User: Here are the target and the starting nanobody.

Target, a glutaredoxin family protein from a Planctomycetota bacterium: MIPQTVAGVLYSRRGCHLCEQAEDLVAVLMPAVVIRDVDAEPATRMRYGDRVPVLEVDGAVVMEGRFDERALAAWLAVRTTTRG

Starting binder: QVQLVESGGGLVQAGGSLRLSCAASGRTSSIRGLGWFRQAPGKEREFVAAIFWRSGNTYYADSVKGRFTISRDNAKNTVYLQMNSLKPEDTAVYYCAALTISYDGGTFTTFYNYWGQGTQVTVSS

Predicted structure:
């Protein structure tokens, strides 16, 4: 597992156990990702509130709900191989 | 302020085992988890393993999966790295690091803020 500097946003909610799993995984694999409270703004609450955790990179949802370490690592590997 | 002290490093033959310890003290309530990193001479520091306080989840670098086990003793604020089936390429200074969370206006940022002094692990062929 190689941490990457890919930036992005993880939408999360306090007290959500799936969100805690996603936060921990992102902290290991993608330390440049920021974690936002999905409920901090009405727009994000409406868009993602029932879907958290939601990982968004470059405006696209990469993963949501139950986060899988192997799947996220595979996504990162494909993304980084296009750089050489 | 958090202080981290590593111990348990040493010289061991390939195939052998070592157990590293990381004792945390100070304002430990801010710690989300502890990670182990290592750095061989002339190389960049690399992630080895992490354990998180609330979830109990553990994570490992691919190079150590199946050989290393990270665990925590809540009563002692201590995290252990059990290293089995050691190889010469595991030779490095092993560092413990504390993962903390910073909150800023609806945004949480996680980062490794506190580092131990390191403990040398040398695996002879």
């Amino acid at each position: 597992m190689i941490p990457q500097t890919v930036a992005g946003v993880l939408y999360s909610r306090r007290g959500c156990h799936l969100c805690e799993q996603a936060e921990d995984l992102v902290a290991v694999l993608m330390p440049a990702v920021v974690i936002r409270d999905v409920d901090a703004e009405p727009a994000t609450r409406m868009r993602y509130g029932d879907r958290v955790p939601v990982l968004e990179v470059d405006g696209a949802v990469v993963m949501e709900g139950r986060f899988d370490e192997r799947a996220l690592a595979a996504w990162l590997a494909v993304r980084t191989t296009t750089r050489g | 302020q958090v202080q981290l002290v590593e111990s348990g490093g040493g010289l061991v033959q390939a195939g052998g085992s070592l157990r590293l310890s990381c004792a945390a003290s100070g304002r430990t309530s801010s710690i989300r988890g502890l990670g182990w990193f290592r750095q061989a001479p002339g190389k960049e520091r690399e992630f080895v393993a992490a354990i998180f306080w609330r979830s109990g989840n553990t994570y490992y670098a691919d190079s150590v999966k199946g050989r290393f086990t990270i665990s925590r003793d809540n009563a002692k604020n201590t995290v252990y790295l059990q290293m089995n089936s050691l190889k010469p390429e595991d030779t490095a200074v092993y560092y413990c690091a504390a993962l903390t969370i910073s909150y800023d206006g609806g945004t949480f940022t996680t980062f490794y803020n506190y580092w131990g002094q390191g403990t040398q692990v040398t695996v002879s062929s």

Where do they meet?

Expert: Binder R32, F52, R54 and Y59 lie along a target helix bearing acidic E20, E23 and D24 and nonpolar L25, A27 and V28. CDR3 runs beside the target strand around I35. Numbering is sequential along each chain, with no antibody scheme. All structures and binding outcomes here are model predictions, not assay measurements.

User: Binder T107, in CDR3, grazes target I35 and R36. Would T107S make the binder better?

Expert: Probably not; it looks unchanged. Serine rests against target R36, and threonine's extra methyl seems dispensable. The start remains the working design.

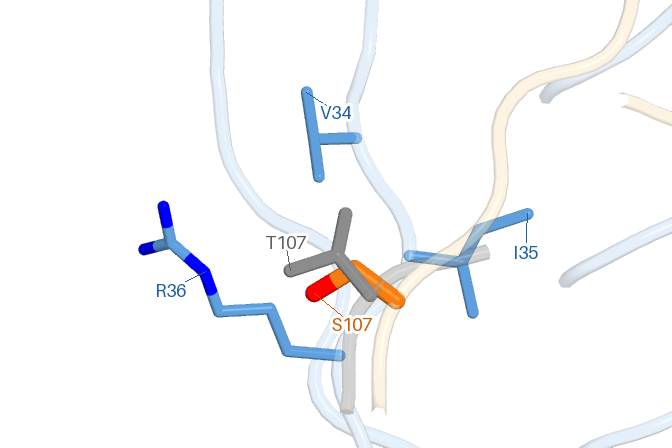
T107S beside target V34, I35 and R36, with the old side chain gray, the new one orange and target residues blue. Dashes in these pictures mark polar contacts in a single prediction; the text goes by what most predictions agree on, which may be fewer bonds.

User: R32, in CDR1, forms salt bridges with target E23 and D24. Is R32K a gain, loss or wash?

Expert: A predicted wash, so R32 stays. Lysine keeps both bridges, suggesting either positive side chain serves here.

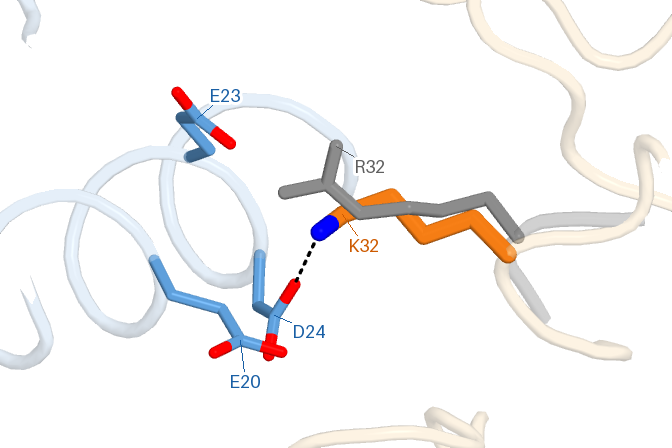
R32K with target E20, E23 and D24.

User: In CDR3, T109 brushes target V34, and N113 has no steady contact. Should I prioritize T109S with N113Y?

Expert: Yes; predicted binding rises sharply, and this becomes the working design. The pose shifts: S109 pairs its backbone with target I35, Y113 hydrogen-bonds to the backbone of target A27, and binder I101 and F108 gain packing along the strand. CDR3 seems better seated, though neither substitution can be credited alone.

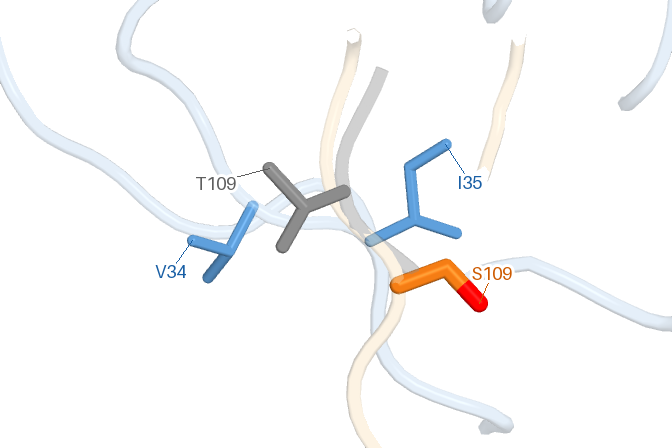
T109S with target V34 and I35.

User: Binder F52, in CDR2, packs against target D24 and V28. In CDR3, F108 lies on target V34 and R36, S109 pairs with I35, and F111 covers a patch including V26, A27, P31 and I35. Does binding improve with F52D, F108Y, S109D and F111Y?

Expert: No, it is predicted to be far worse, with no reliable pose, so we keep none. Adding negative charge near an acidic helix may hurt, as may a hydroxyl on the nonpolar patch.

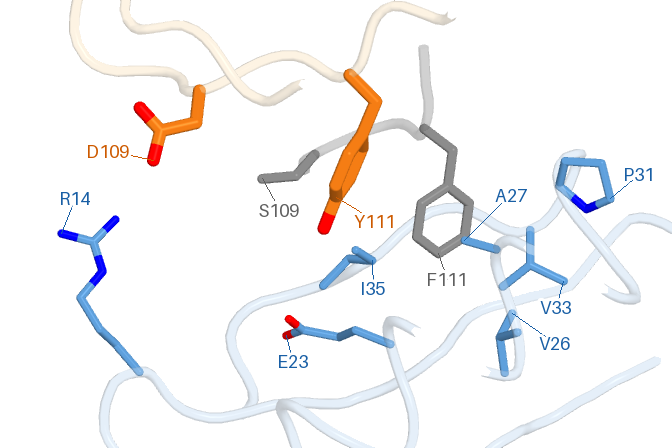
F111Y and S109D laid onto the earlier pose, with target V26, A27, P31 and I35.

User: From those same contacts, plus Y113's bond to target A27, will F52R, S109Y, F111M and Y113W engage the target more strongly?

Expert: No, much less strongly in the prediction, and the set is dropped. No dependable pose emerges to show why, though losing both phenylalanines' packing is plausible.

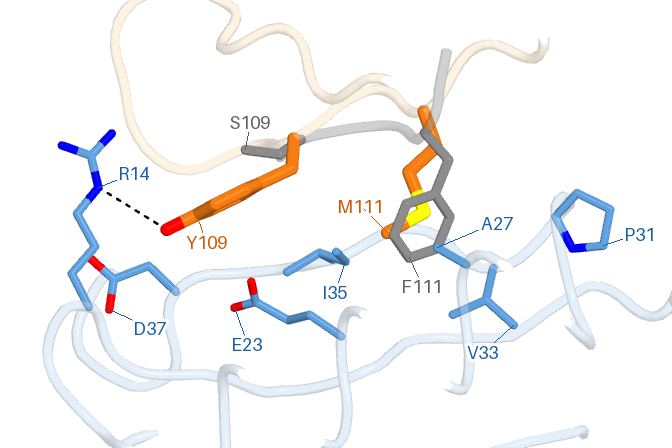
F111M and S109Y with target A27, P31, V33 and I35.

User: Binder R32 now bonds to target E20's backbone as well as E23 and D24, while Y113 holds target A27. Are R32K and Y113L tolerated without loss of affinity?

Expert: No, predicted affinity falls, so both are discarded. K32 keeps the salt bridges but not the backbone bond, L113 has no steady contact, and binder F111 loses some packing. R32K was neutral earlier, which casts suspicion on losing tyrosine's hydroxyl and ring, though the background differs.

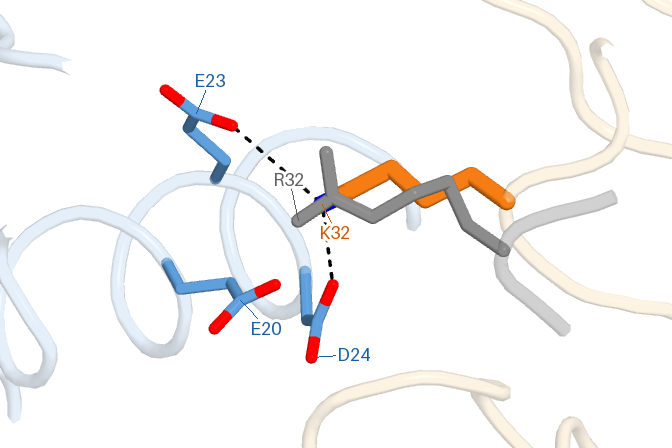
R32K with target E20, E23 and D24.

User: S55, in CDR2, only skims target D24. Would S55T make the binder better?

Expert: Probably not; it looks about level, so serine stays. Threonine hydrogen-bonds to target D24 and touches E20 and Q21, but binder F111 loses target E23, perhaps offsetting that.

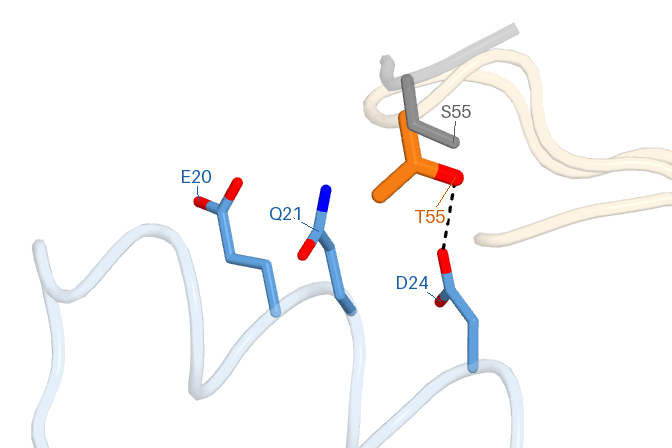
S55T with target E20, Q21 and D24.

User: Binder T107 now rests on target A40. Quick check on T107G: gain, loss or wash?

Expert: A predicted gain, and it joins the working design. G107 makes a backbone hydrogen bond with target D37. Since serine did not help earlier, glycine's flexibility or lack of a side chain may let the loop settle against the strand.

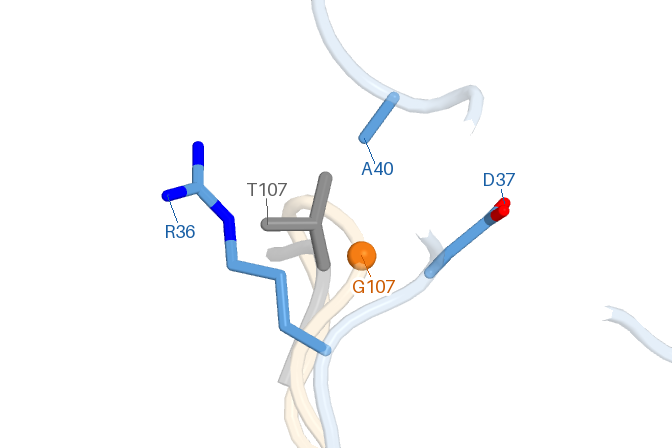
T107G with target R36, D37 and A40.

User: With G107 in place, binder S55 still hardly reaches target D24. Should I prioritize S55T now?

Expert: No particular reason; predicted binding is unchanged, and it is not adopted. T55 again bonds to target D24 and touches E20, while binder F111 gives up some packing.

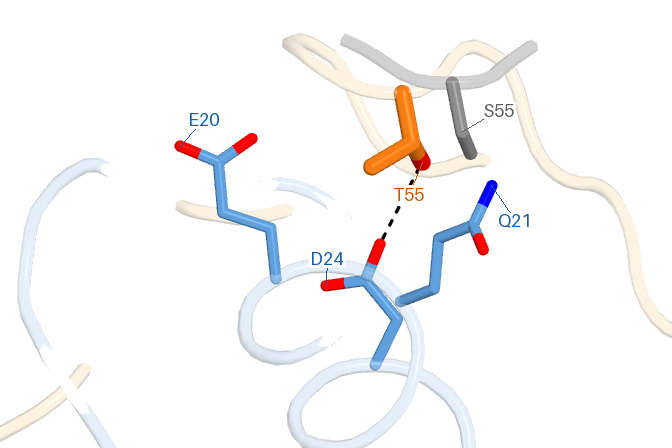
S55T beside target E20, Q21 and D24.

User: Binder R32 holds the target's acidic cluster, and F111 covers its nonpolar patch. Does the binder do better with R32Y and F111L?

Expert: No, the prediction is far worse, without a credible pose, and neither is kept. Tyrosine cannot form the salt bridges, a likely cost, but leucine may contribute too.

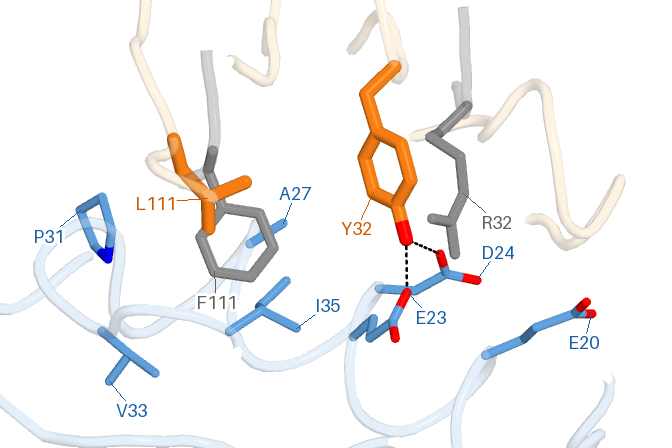
F111L and R32Y with target E23, D24, A27, P31 and I35.

User: In CDR2, R54 forms a salt bridge with target E20 and S55 skims D24. In CDR3, L99 packs against target A27 and F111 covers the patch. Will R54K, S55T, L99I and F111I engage the target more strongly?

Expert: Yes, more strongly as modelled, and all four enter the working design. K54 keeps the bridge, T55 bonds to target D24, and I99 only grazes A27. I111 fits against target V26, A27, P31 and I35, while binder F52 gains target A27 and Y113 gains P31. Compact isoleucine may let its neighbors close in, but no substitution is isolated, and S55T alone was neutral.

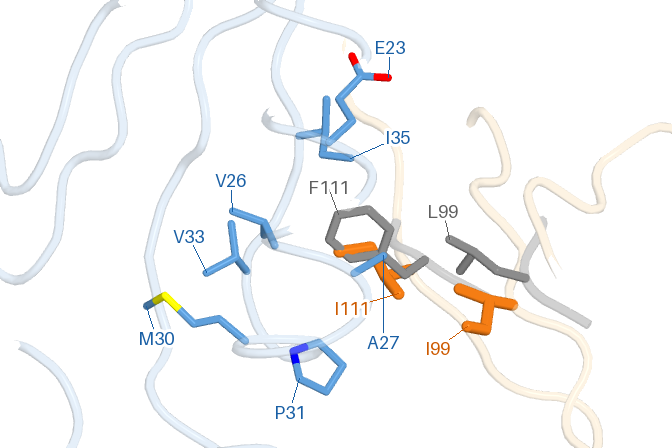
F111I and L99I with target V26, A27, P31 and I35.

User: Binder T55 touches target E20 and bonds to D24, and G107 pairs with target D37. Are T55V and G107N tolerated without loss of affinity?

Expert: No, computed affinity drops, so the working design stands. V55 still packs but has no hydroxyl for target D24, and binder F52 loses target A27. N107 keeps the backbone bond and touches target A40. Either the missing hydroxyl or a less flexible loop could be responsible.

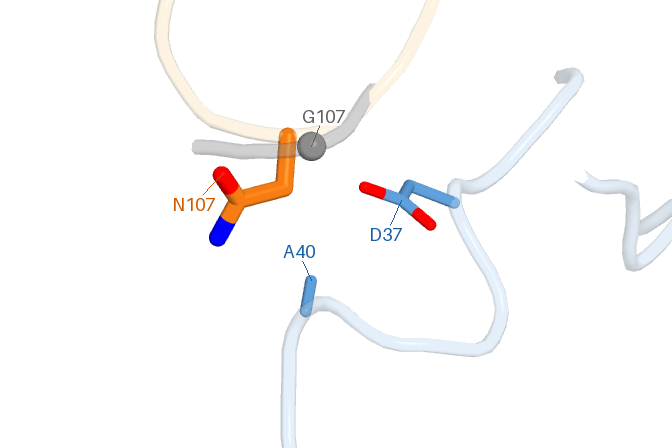
G107N with target D37 and A40.

User: Binder I99 makes only glancing contact with target A27. Would I99G make the binder better?

Expert: Probably not; it looks much worse, and isoleucine stays. G99 has no steady contact, binder K54 and T55 lose packing on target E20, and binder F108 loses target V34. Such distant effects suggest the side chain supports the binding loops' shape.

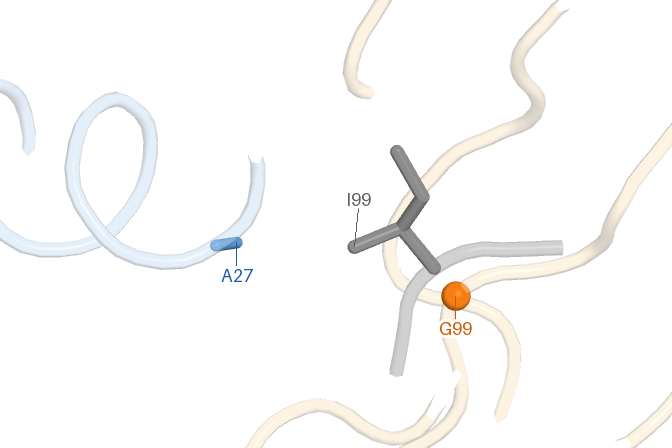
I99G with target A27.

User: Binder F108 lies on target V34 and R36, and S109 pairs with I35. F108Y with S109Y: gain, loss or wash?

Expert: A wash by prediction, so neither is carried forward. The old contacts persist, and Y109 adds packing on target R14 and I35, though binder R32 now sits near the like-charged target R14. The backbone pairing apparently accommodates very different side chains.

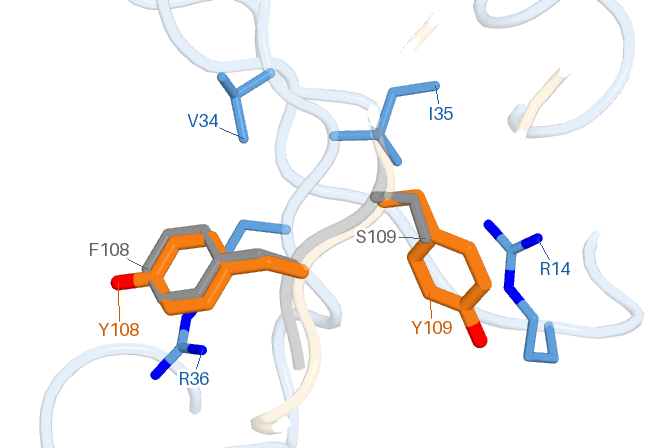
F108Y and S109Y with target R14, V34, I35 and R36.

User: Binder K54 bridges to target E20, Y59 in CDR2 packs against target L25, V28 and E69, I99 grazes A27, and Y113 holds A27 and P31. Should I prioritize K54E, Y59V, I99M and Y113S?

Expert: No, set them aside; predicted binding falls steeply. The pose shifts, E54 and S113 have no steady contact, V59 keeps only target V28, and M99 merely brushes it. Binder R32 also loses its bridge to target E23. Charge repulsion and the loss of both tyrosines probably outweigh the new contacts from binder N57 and K65.

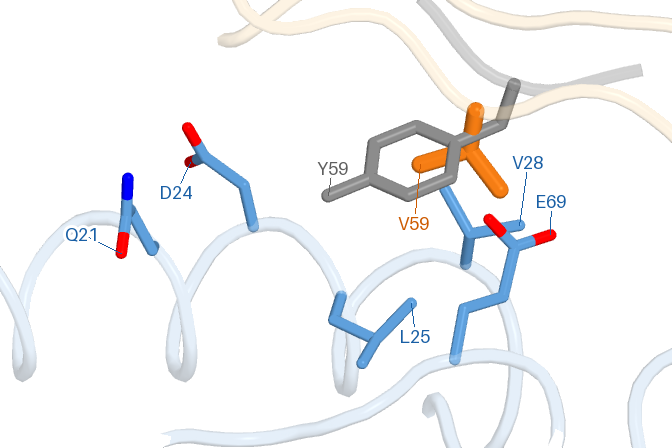
Y59V with target L25, V28 and E69.

User: Binder F52 packs against target D24, A27 and V28, and Y113 holds A27 and P31. Does the binder bind better with F52N and Y113W?

Expert: No, it is expected to bind far worse, and both are rejected. With no trustworthy pose, the cause is uncertain. Asparagine offers little nonpolar surface, and tryptophan is bulkier than tyrosine and lacks its hydroxyl.

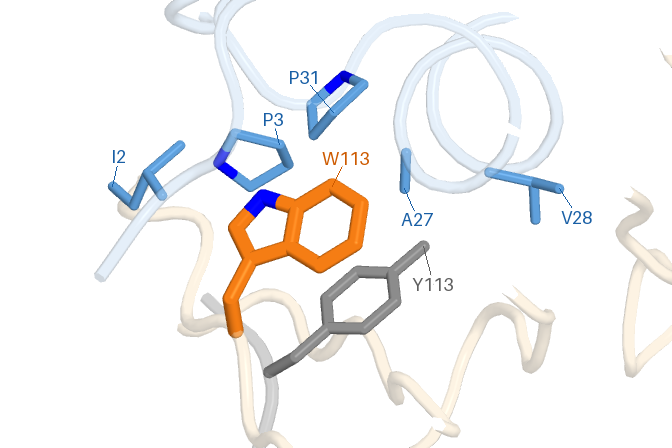
Y113W with target P3, A27, V28 and P31.

User: Binder K54 packs and forms a salt bridge with target E20. Will K54S engage the target more strongly?

Expert: No, about as strongly in the prediction, so lysine stays. Serine scarcely reaches target E20, suggesting that this bridge contributes little.

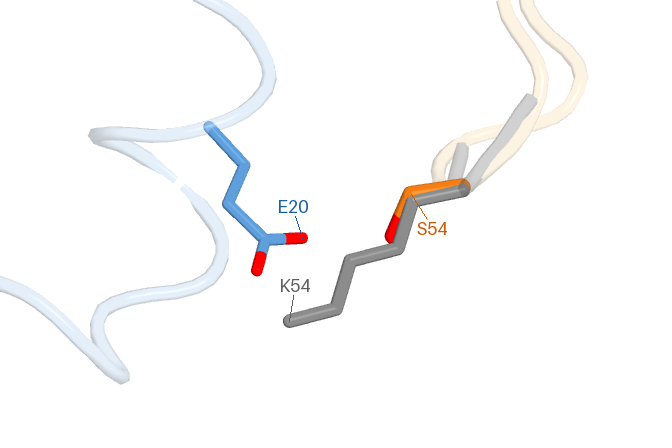
K54S with target E20.

User: Which design comes out best overall?

Expert: The one carrying R54K, S55T, L99I, T107G, T109S, F111I and N113Y. It is predicted to bind far better than the start, with a confidently modelled interface.

Final binder: QVQLVESGGGLVQAGGSLRLSCAASGRTSSIRGLGWFRQAPGKEREFVAAIFWKTGNTYYADSVKGRFTISRDNAKNTVYLQMNSLKPEDTAVYYCAAITISYDGGGFSTIYYYWGQGTQVTVSS

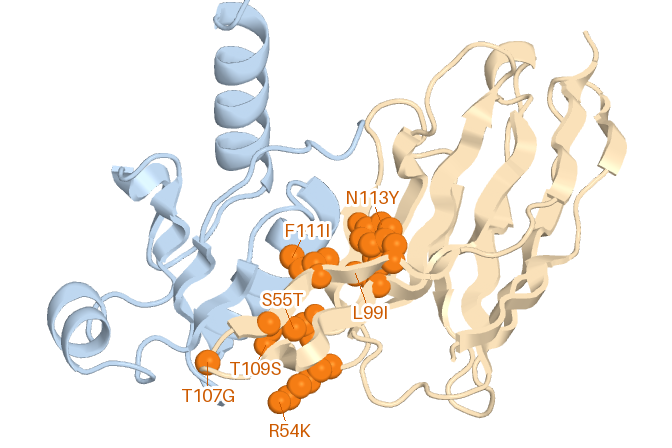
The final complex, with the target pale blue, the binder pale orange and side chains that differ from the start as orange spheres.

User: What does this target want from a binder?

Expert: The predictions favor a positive side chain at binder 32 for target E23 and D24, aromatic F52 and Y59 over the helix around V28, and Y113 reaching A27 and P31. Binder 111 needs nonpolar packing: isoleucine and phenylalanine both serve, while tyrosine, methionine and leucine appear only in combinations that fare poorly.

Along the target strand, they favor backbone pairing from binder 107 and 109, with glycine at 107 and an aromatic ring at 108. Position 109 accepts serine or tyrosine, 54 can give up its charge, and 55 takes serine or threonine.

They most clearly disfavor removing the hydrophobic side chain at 99. On evidence from combined substitutions, also avoid acidic residues facing the acidic helix, polar replacements for F52, and losing Y113 or the charge at 32.